# Fitting a nanobody to an Acidobacteriota carrier domain

A surface that mixes oily side chains, charges and exposed backbone poses a chemical problem: a binder must cover the hydrophobic parts without leaving polar groups buried and unpaired. The target here was such a surface, formed by helices and a loop of a carrier domain-containing protein from unclassified Acidobacteriota, possibly one domain of a longer chain. Every structure and binding outcome below was computed, with nothing measured experimentally.

Target: MKHITADEAKRFVVAQLAHPIAAKGLIPENLPDNFDLLTEGIIDSLGFVDLVMALERYFDIKVDFGGLDPESLTVLGPISQYIAEKSRVASSRST

Starting nanobody: DVQLVESGGGLVQPGGSLRLSCAASESIFSGNVMAWYRQGPGEQRELVAVIDVDGGTRYADSVKGRFTISRDNAKNMVYLLMSNLRPEDTAVYYCNRFLGGPWGQGTQVTVSS

Here is the predicted structure of the unmutated complex.
């Protein structure tokens, strides 16, 4: 099982969105943690669904929509930290 | 005017089918990606399917090929046709716009022999 850091998760998210980030004239490596992918126009709502599903598949996690603040899920820092936390929980085998 | 009403749940045998309905206010429905979610006993609420305004869809891997989401924009309705149901599909099913606010009460689906 892969344990990943928030920085690793952030790099994956930014890499998934490199083209629209560049199209806005932004440098992916310079995006602050408070950057909101949806309100800054990097992705639309369906694009965010695709991102969530890509994250679930790549990191082998399930996003808990009942326990999550939806406003934080579109923000680069918070989503990266969420993915990192879920990756640690997903590897809870006793052996 | 916040209104989400899920319906159509029930008890069904494995292999059976159900059609869920969601009536949403225009403010929730119009112009938005709509989604179905589910939460099993002691489980997290997970995404099941989404549909955009133009009819584009996405499905969780666990339901692909068995579930079909659809929408009726004239009636502000979203549907989930569930086929070949399995015991692991047992859950409360919720409808909302994707990343929406407060939840409805949901509709219970129980798949049991």
């Amino acid at each position: 099982m892969k344990h990943i850091t928030a920085d690793e998760a952030k790099r994956f998210v930014v890499a998934q969105l490199a083209h629209p980030i560049a199209a806005k004239g932004l440098i992916p490596e310079n995006l602050p943690d408070n950057f909101d992918l949806l309100t800054e126009g990097i992705i639309d709502s369906l694009g965010f669904v695709d991102l969530v599903m890509a994250l679930e598949r790549y990191f082998d996690i399930k996003v808990d929509f009942g326990g999550l603040d939806p406003e934080s899920l579109t923000v680069l820092g918070p989503i990266s930290q969420y993915i990192a936390e879920k990756s640690r929980v997903a590897s809870s085998r006793s052996t | 005017d916040v209104q989400l009403v899920e319906s159509g749940g029930g008890l069904v045998q494995p292999g059976g089918s159900l059609r869920l309905s969601c009536a949403a206010s225009e403010s929730i429905f119009s112009g938005n990606v709509m989604a179905w979610y589910r939460q099993g006993p002691g489980e997290q609420r997970e995404l099941v399917a989404v549909i955009d305004v133009d009819g584009g869809t996405r499905y969780a891997d666990s339901v692909k090929g068995r579930f079909t989401i659809s929408r009726d924009n004239a009636k502000n309705m979203v549907y989930l046709l569930m086929s070949n149901l399995r015991p692991e599909d047992t859950a409360v099913y919720y409808c909302n716009r994707f990343l929406g606010g407060p939840w409805g009460q949901g509709t219970q689906v129980t798949v049991s022999s």

Residues are numbered sequentially along each chain, not by an antibody scheme. Each design was made from, and compared with, the best one so far, called the template.

At the start, the nanobody's framework lay along the target's loop: Y37 and L47 met F65, and R45 hydrogen-bonded to the backbone of D64 and F65. Its CDRs faced mainly the helix carrying the target's S45, L46, F48, V49 and D50.

## R58Y

With R58Y in CDR2, predicted affinity fell sharply. The arginine had lain against the target's L46, V49 and D50 and formed a salt bridge with D50. Tyrosine offers a broad ring but no positive charge, which may explain why this design could not be placed reliably.

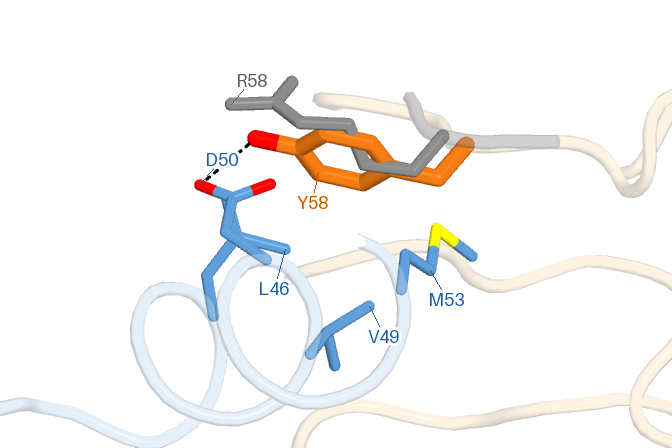
R58Y near the target's L46, V49 and D50, with the old side chain gray, the new one orange and target residues blue. In every panel, a dashed line is a polar contact in that particular model; the description keeps to bonds found in a majority of the models.

## L99W

The CDR3 swap L99W scored about level with the template and was not kept. Leucine had nestled against the target's F48, F65 and P70, whereas tryptophan only grazed P70 and E71. The contacts do not explain why that loss cost so little.

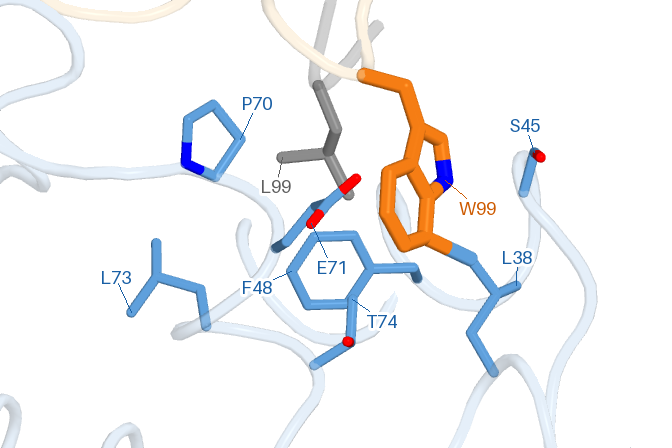
L99W with the target's F48, P70 and E71.

## V50I and G100L

Together, V50I and G100L were predicted to diminish binding greatly. The binder's V50 had rested on the target's V49, and G100 had brushed P70. Either larger side chain might have crowded the interface, but no dependable pose emerged to show which.

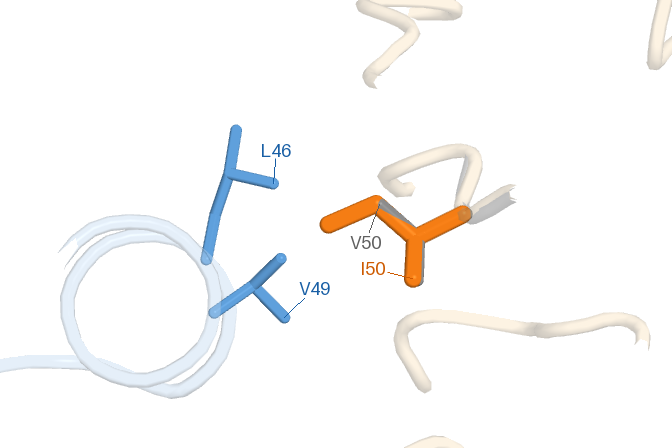
V50I, laid onto the template's pose, beside the target's L46 and V49.

## V33I and R58Y

Pairing V33I with R58Y scored far below the template. The CDR1 valine had touched the target's S45, and the new complex was too uncertain to interpret. R58Y alone had done similar damage, so this said little about isoleucine.

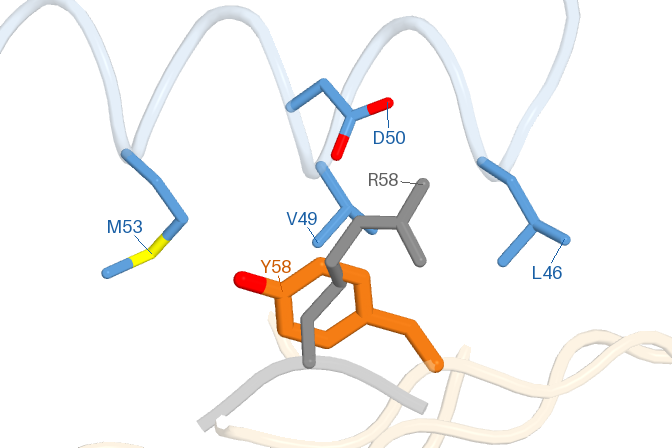
R58Y, from the design with V33I, near the target's V49, D50 and M53.

## D52L and F98Q

The modelled interaction got weaker with D52L and F98Q, and its geometry was unresolved. D52 had contacted the target's L46, while F98 had covered F48, V49 and F65. A polar amide on that oily patch was a plausible liability, though the swaps were not separated.

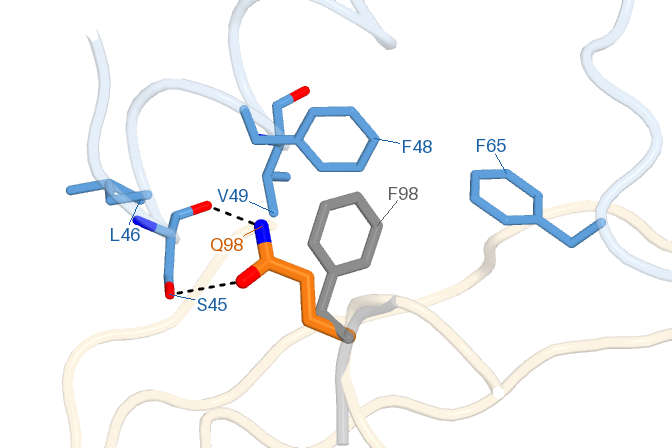
F98Q among the target's F48, V49 and F65.

## D54G and G101R

Predicted affinity rose with D54G and G101R, and this design became the template. Position 54 had no lasting target contact before or after. Glycine 101 had none either, but arginine reached the target's P70 and hydrogen-bonded to the backbone of F65 and L68. Its guanidinium suits exposed carbonyls, making it the likelier contributor, although removing the aspartate could also have mattered.

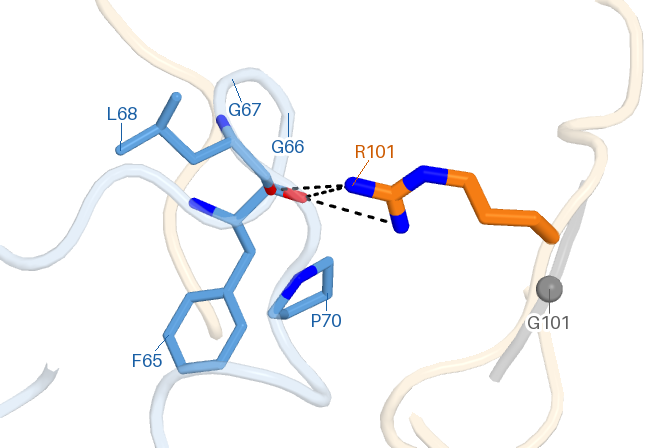
G101R beside the target's F65, L68 and P70.

## V33T

V33T scored above the template and was carried forward. Threonine sat against the target's S45 as valine had, while the binder's F98 lost contact with F65. Trading a methyl for a hydroxyl preserves the shape and probably gave the serine a more compatible neighbor.

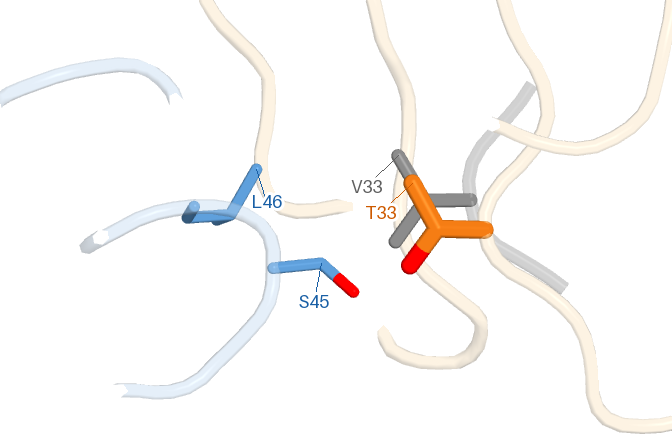
V33T next to the target's S45 and L46.

## T33A and R58Y

Combining T33A with R58Y was expected to hurt badly. Alanine scarcely reached the target's S45, and tyrosine lay on V49 and M53 without the D50 salt bridge. The binder's L99 gained contact with F48, but its V50 left V49 and R45 lost its backbone hydrogen bonds, suggesting that the disturbance spread to the framework.

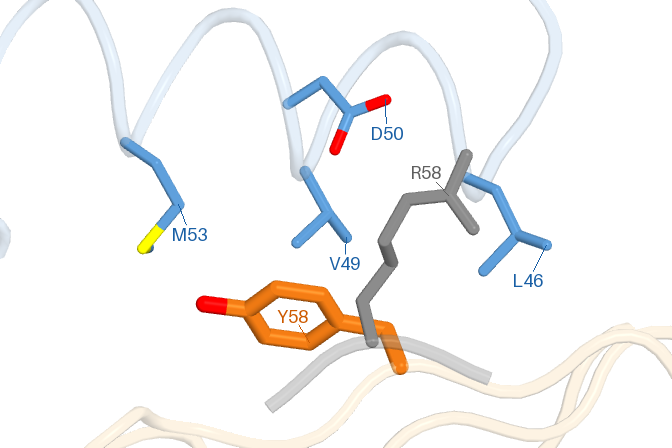
R58Y, from the design with T33A, with the target's V49, D50 and M53.

## D52H and R58H

With D52H and R58H, the modelled interaction got much weaker. H52 still met the target's L46, but H58 touched only M53, and the binder's T33 came away from S45. Shorter than arginine and mostly neutral, histidine seemed a poor partner for the target's D50.

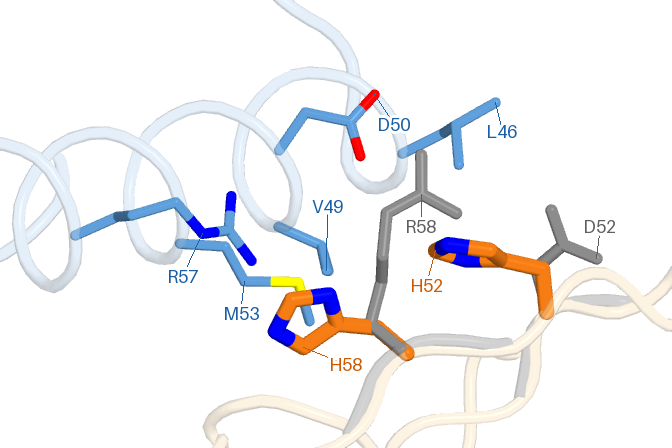
R58H and D52H, with the old binder laid onto the new pose, near the target's L46, D50 and M53.

## R58S and R97K

R58S with R97K was predicted to diminish binding. Serine hydrogen-bonded to the target's D50 but gave up arginine's charge and packing. In CDR3, R97 had formed a salt bridge with the target's E71, whereas lysine found no stable partner. The binder's D52 also left L46, so several losses could have contributed.

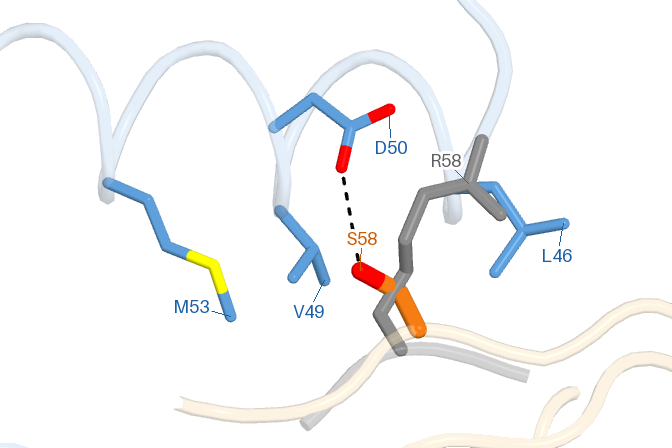
R58S near the target's L46, V49 and D50.

## D52N and F98L

D52N and F98L were predicted to boost binding, and both entered the template. Asparagine kept the contact with the target's L46. Leucine lay on S45 and V49, where phenylalanine had lain on F48 and V49, and the binder's L99 picked up F48. A neutral amide beside a hydrophobic residue, a better CDR3 fit, or both could account for the gain.

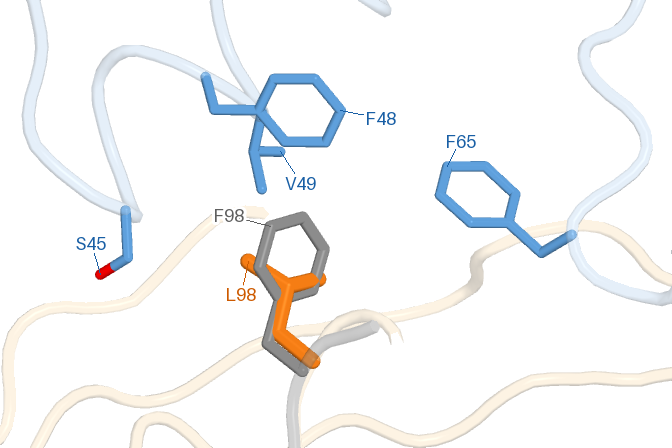
F98L with the target's S45, F48 and V49.

## R58S and L98N

Predicted affinity fell steeply with R58S and L98N, leaving no trustworthy pose. The swaps removed the arginine that paired with the target's D50 and put a polar group where leucine had covered V49. The drop exceeded that of the earlier R58S design, hinting that asparagine added a cost, though the backgrounds differed.

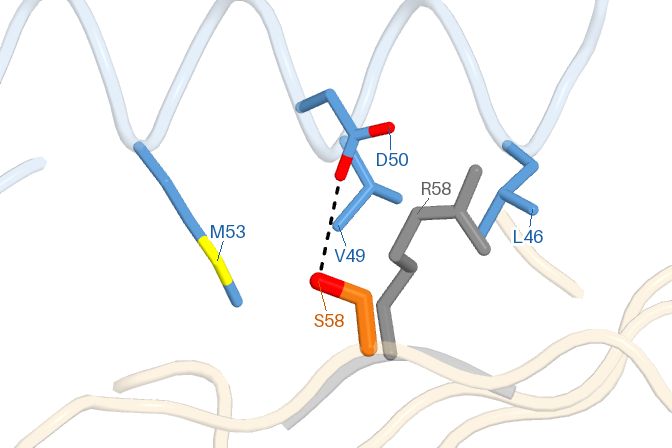
R58S, from the design with L98N, near the target's V49 and D50.

## L98V

L98V alone scored far below the template. Valine still touched the target's S45 and V49, but packing was lost between the binder's T33 and S45, R58 and D50, and L99 and F65. Hydrophobicity was apparently not enough: the shorter, β-branched side chain may have changed how the surrounding loops sat.

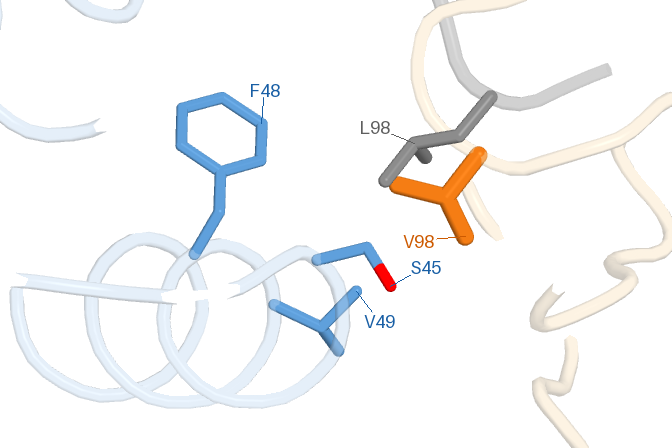
L98V against the target's S45, F48 and V49.

## R101F

R101F was expected to hurt. In this template, arginine lay on the target's P70 and hydrogen-bonded to the backbone of F65 and G67, while phenylalanine held no persistent contact. This single swap supported a role for arginine's hydrogen-bond donors, which the ring lacks.

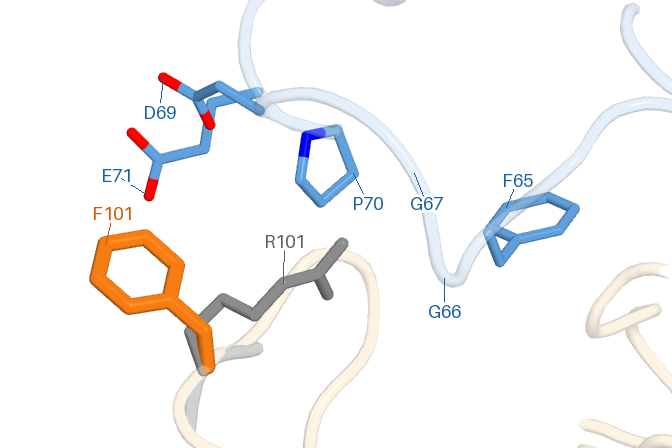
R101F beside the target's F65, G67 and P70.

## N52D and L98A

The modelled interaction got far weaker with N52D and L98A. Aspartate stayed on the target's L46, but alanine only skimmed S45 and V49. The binder's R58 left V49, and L99 and R101 lost their hold on F65. New contacts from its L47 to M53 and W103 to F65 did not compensate. Since D52 had served in earlier templates, the shortened side chain at 98 was the likelier cause.

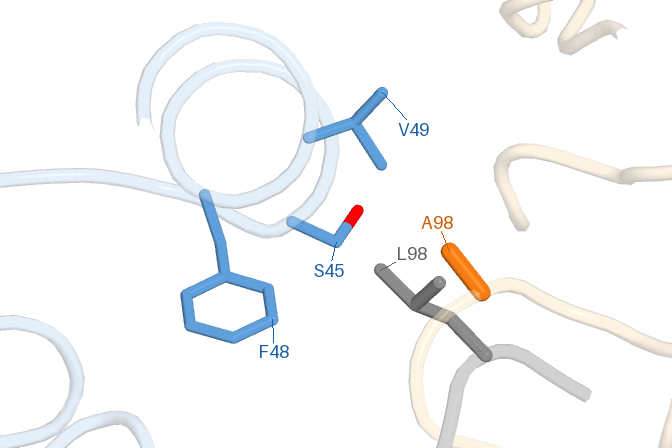
L98A with the target's S45, F48 and V49.

## S30K and R58Q

S30K with R58Q scored below the template. Neither residue at 30 engaged the target consistently. Glutamine lay on the target's V49 and M53 and hydrogen-bonded to D50, but lost L46 and the salt bridge. A neutral hydrogen bond appeared to be only a partial substitute.

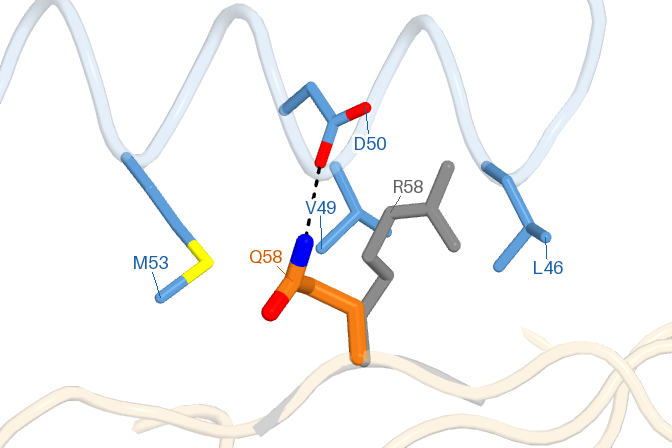
R58Q near the target's V49, D50 and M53.

## R58Y and R101G

R58Y plus R101G was predicted to diminish binding severely, and no convincing pose remained. Both arginines were gone, one from the target's D50 and the other from the loop backbone. The result fitted earlier losses at these positions without apportioning the cost.

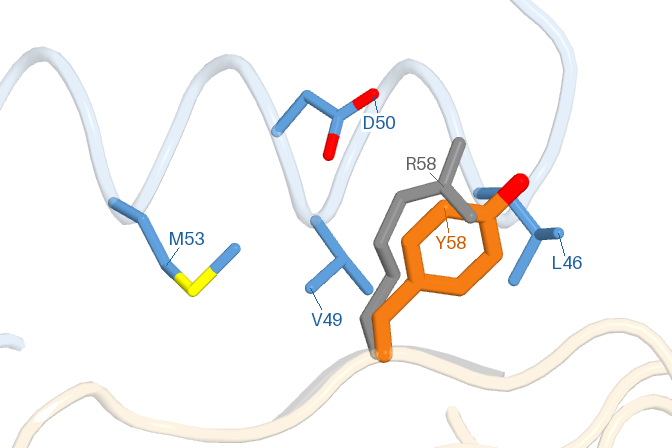
R58Y, from the design with R101G and laid onto the template's pose, near the target's L46, V49 and D50.

## T33I

With T33I, predicted affinity fell a long way. In this template, threonine both touched and hydrogen-bonded to the target's S45. Isoleucine adds bulk and removes the hydroxyl, and either change might explain why its pose was uncertain.

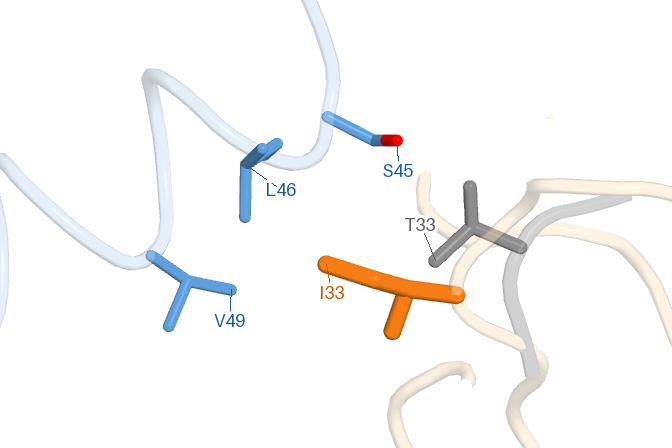
T33I beside the target's S45, L46 and V49.

## The final design

The best design was the one made with D52N and F98L, which also carried V33T, D54G and G101R. It scored far above the starting nanobody, with a confidently predicted interface.

Final nanobody: DVQLVESGGGLVQPGGSLRLSCAASESIFSGNTMAWYRQGPGEQRELVAVINVGGGTRYADSVKGRFTISRDNAKNMVYLLMSNLRPEDTAVYYCNRLLGRPWGQGTQVTVSS

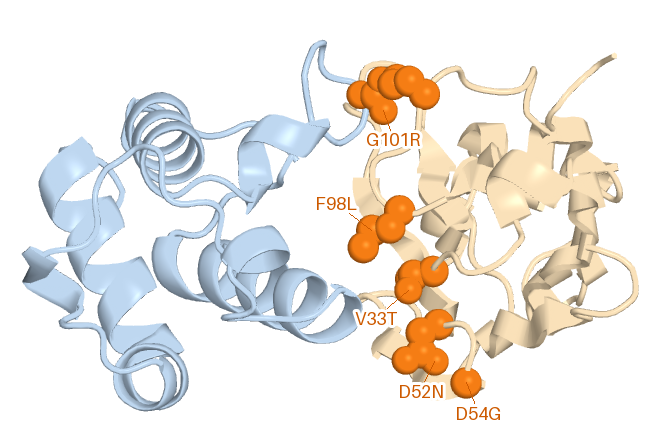
The final complex, with the target pale blue, the binder pale orange and side chains that differ from the start as orange spheres.

## What this target wants

The predictions favored a closely fitted hydrophobic center with polar partners around it. On the binder, that meant leucine at 98 over the target's S45 and V49, threonine at 33 beside S45, and arginines at 58 for D50 and at 101 for the loop backbone. Asparagine at 52 was favored only in combination with L98, and G54 only with R101. L99 covered the target's F48, F65 and P70, although tryptophan was tolerated.

The binder's framework supplied the rest: Y37 and L47 on the target's F65, R45 along the loop backbone, Q44 with K86, and salt bridges from E46 to K62 and D61 to R57. These positions were never varied, so their importance is inferred from contacts alone.

The predictions argued most consistently against replacing R58, since every design lacking it scored below its template. They also disfavored short side chains at 98, isoleucine at 33 and phenylalanine at 101, and, on evidence from paired swaps only, polar residues at 98, alanine at 33 and added bulk at 50 and 100.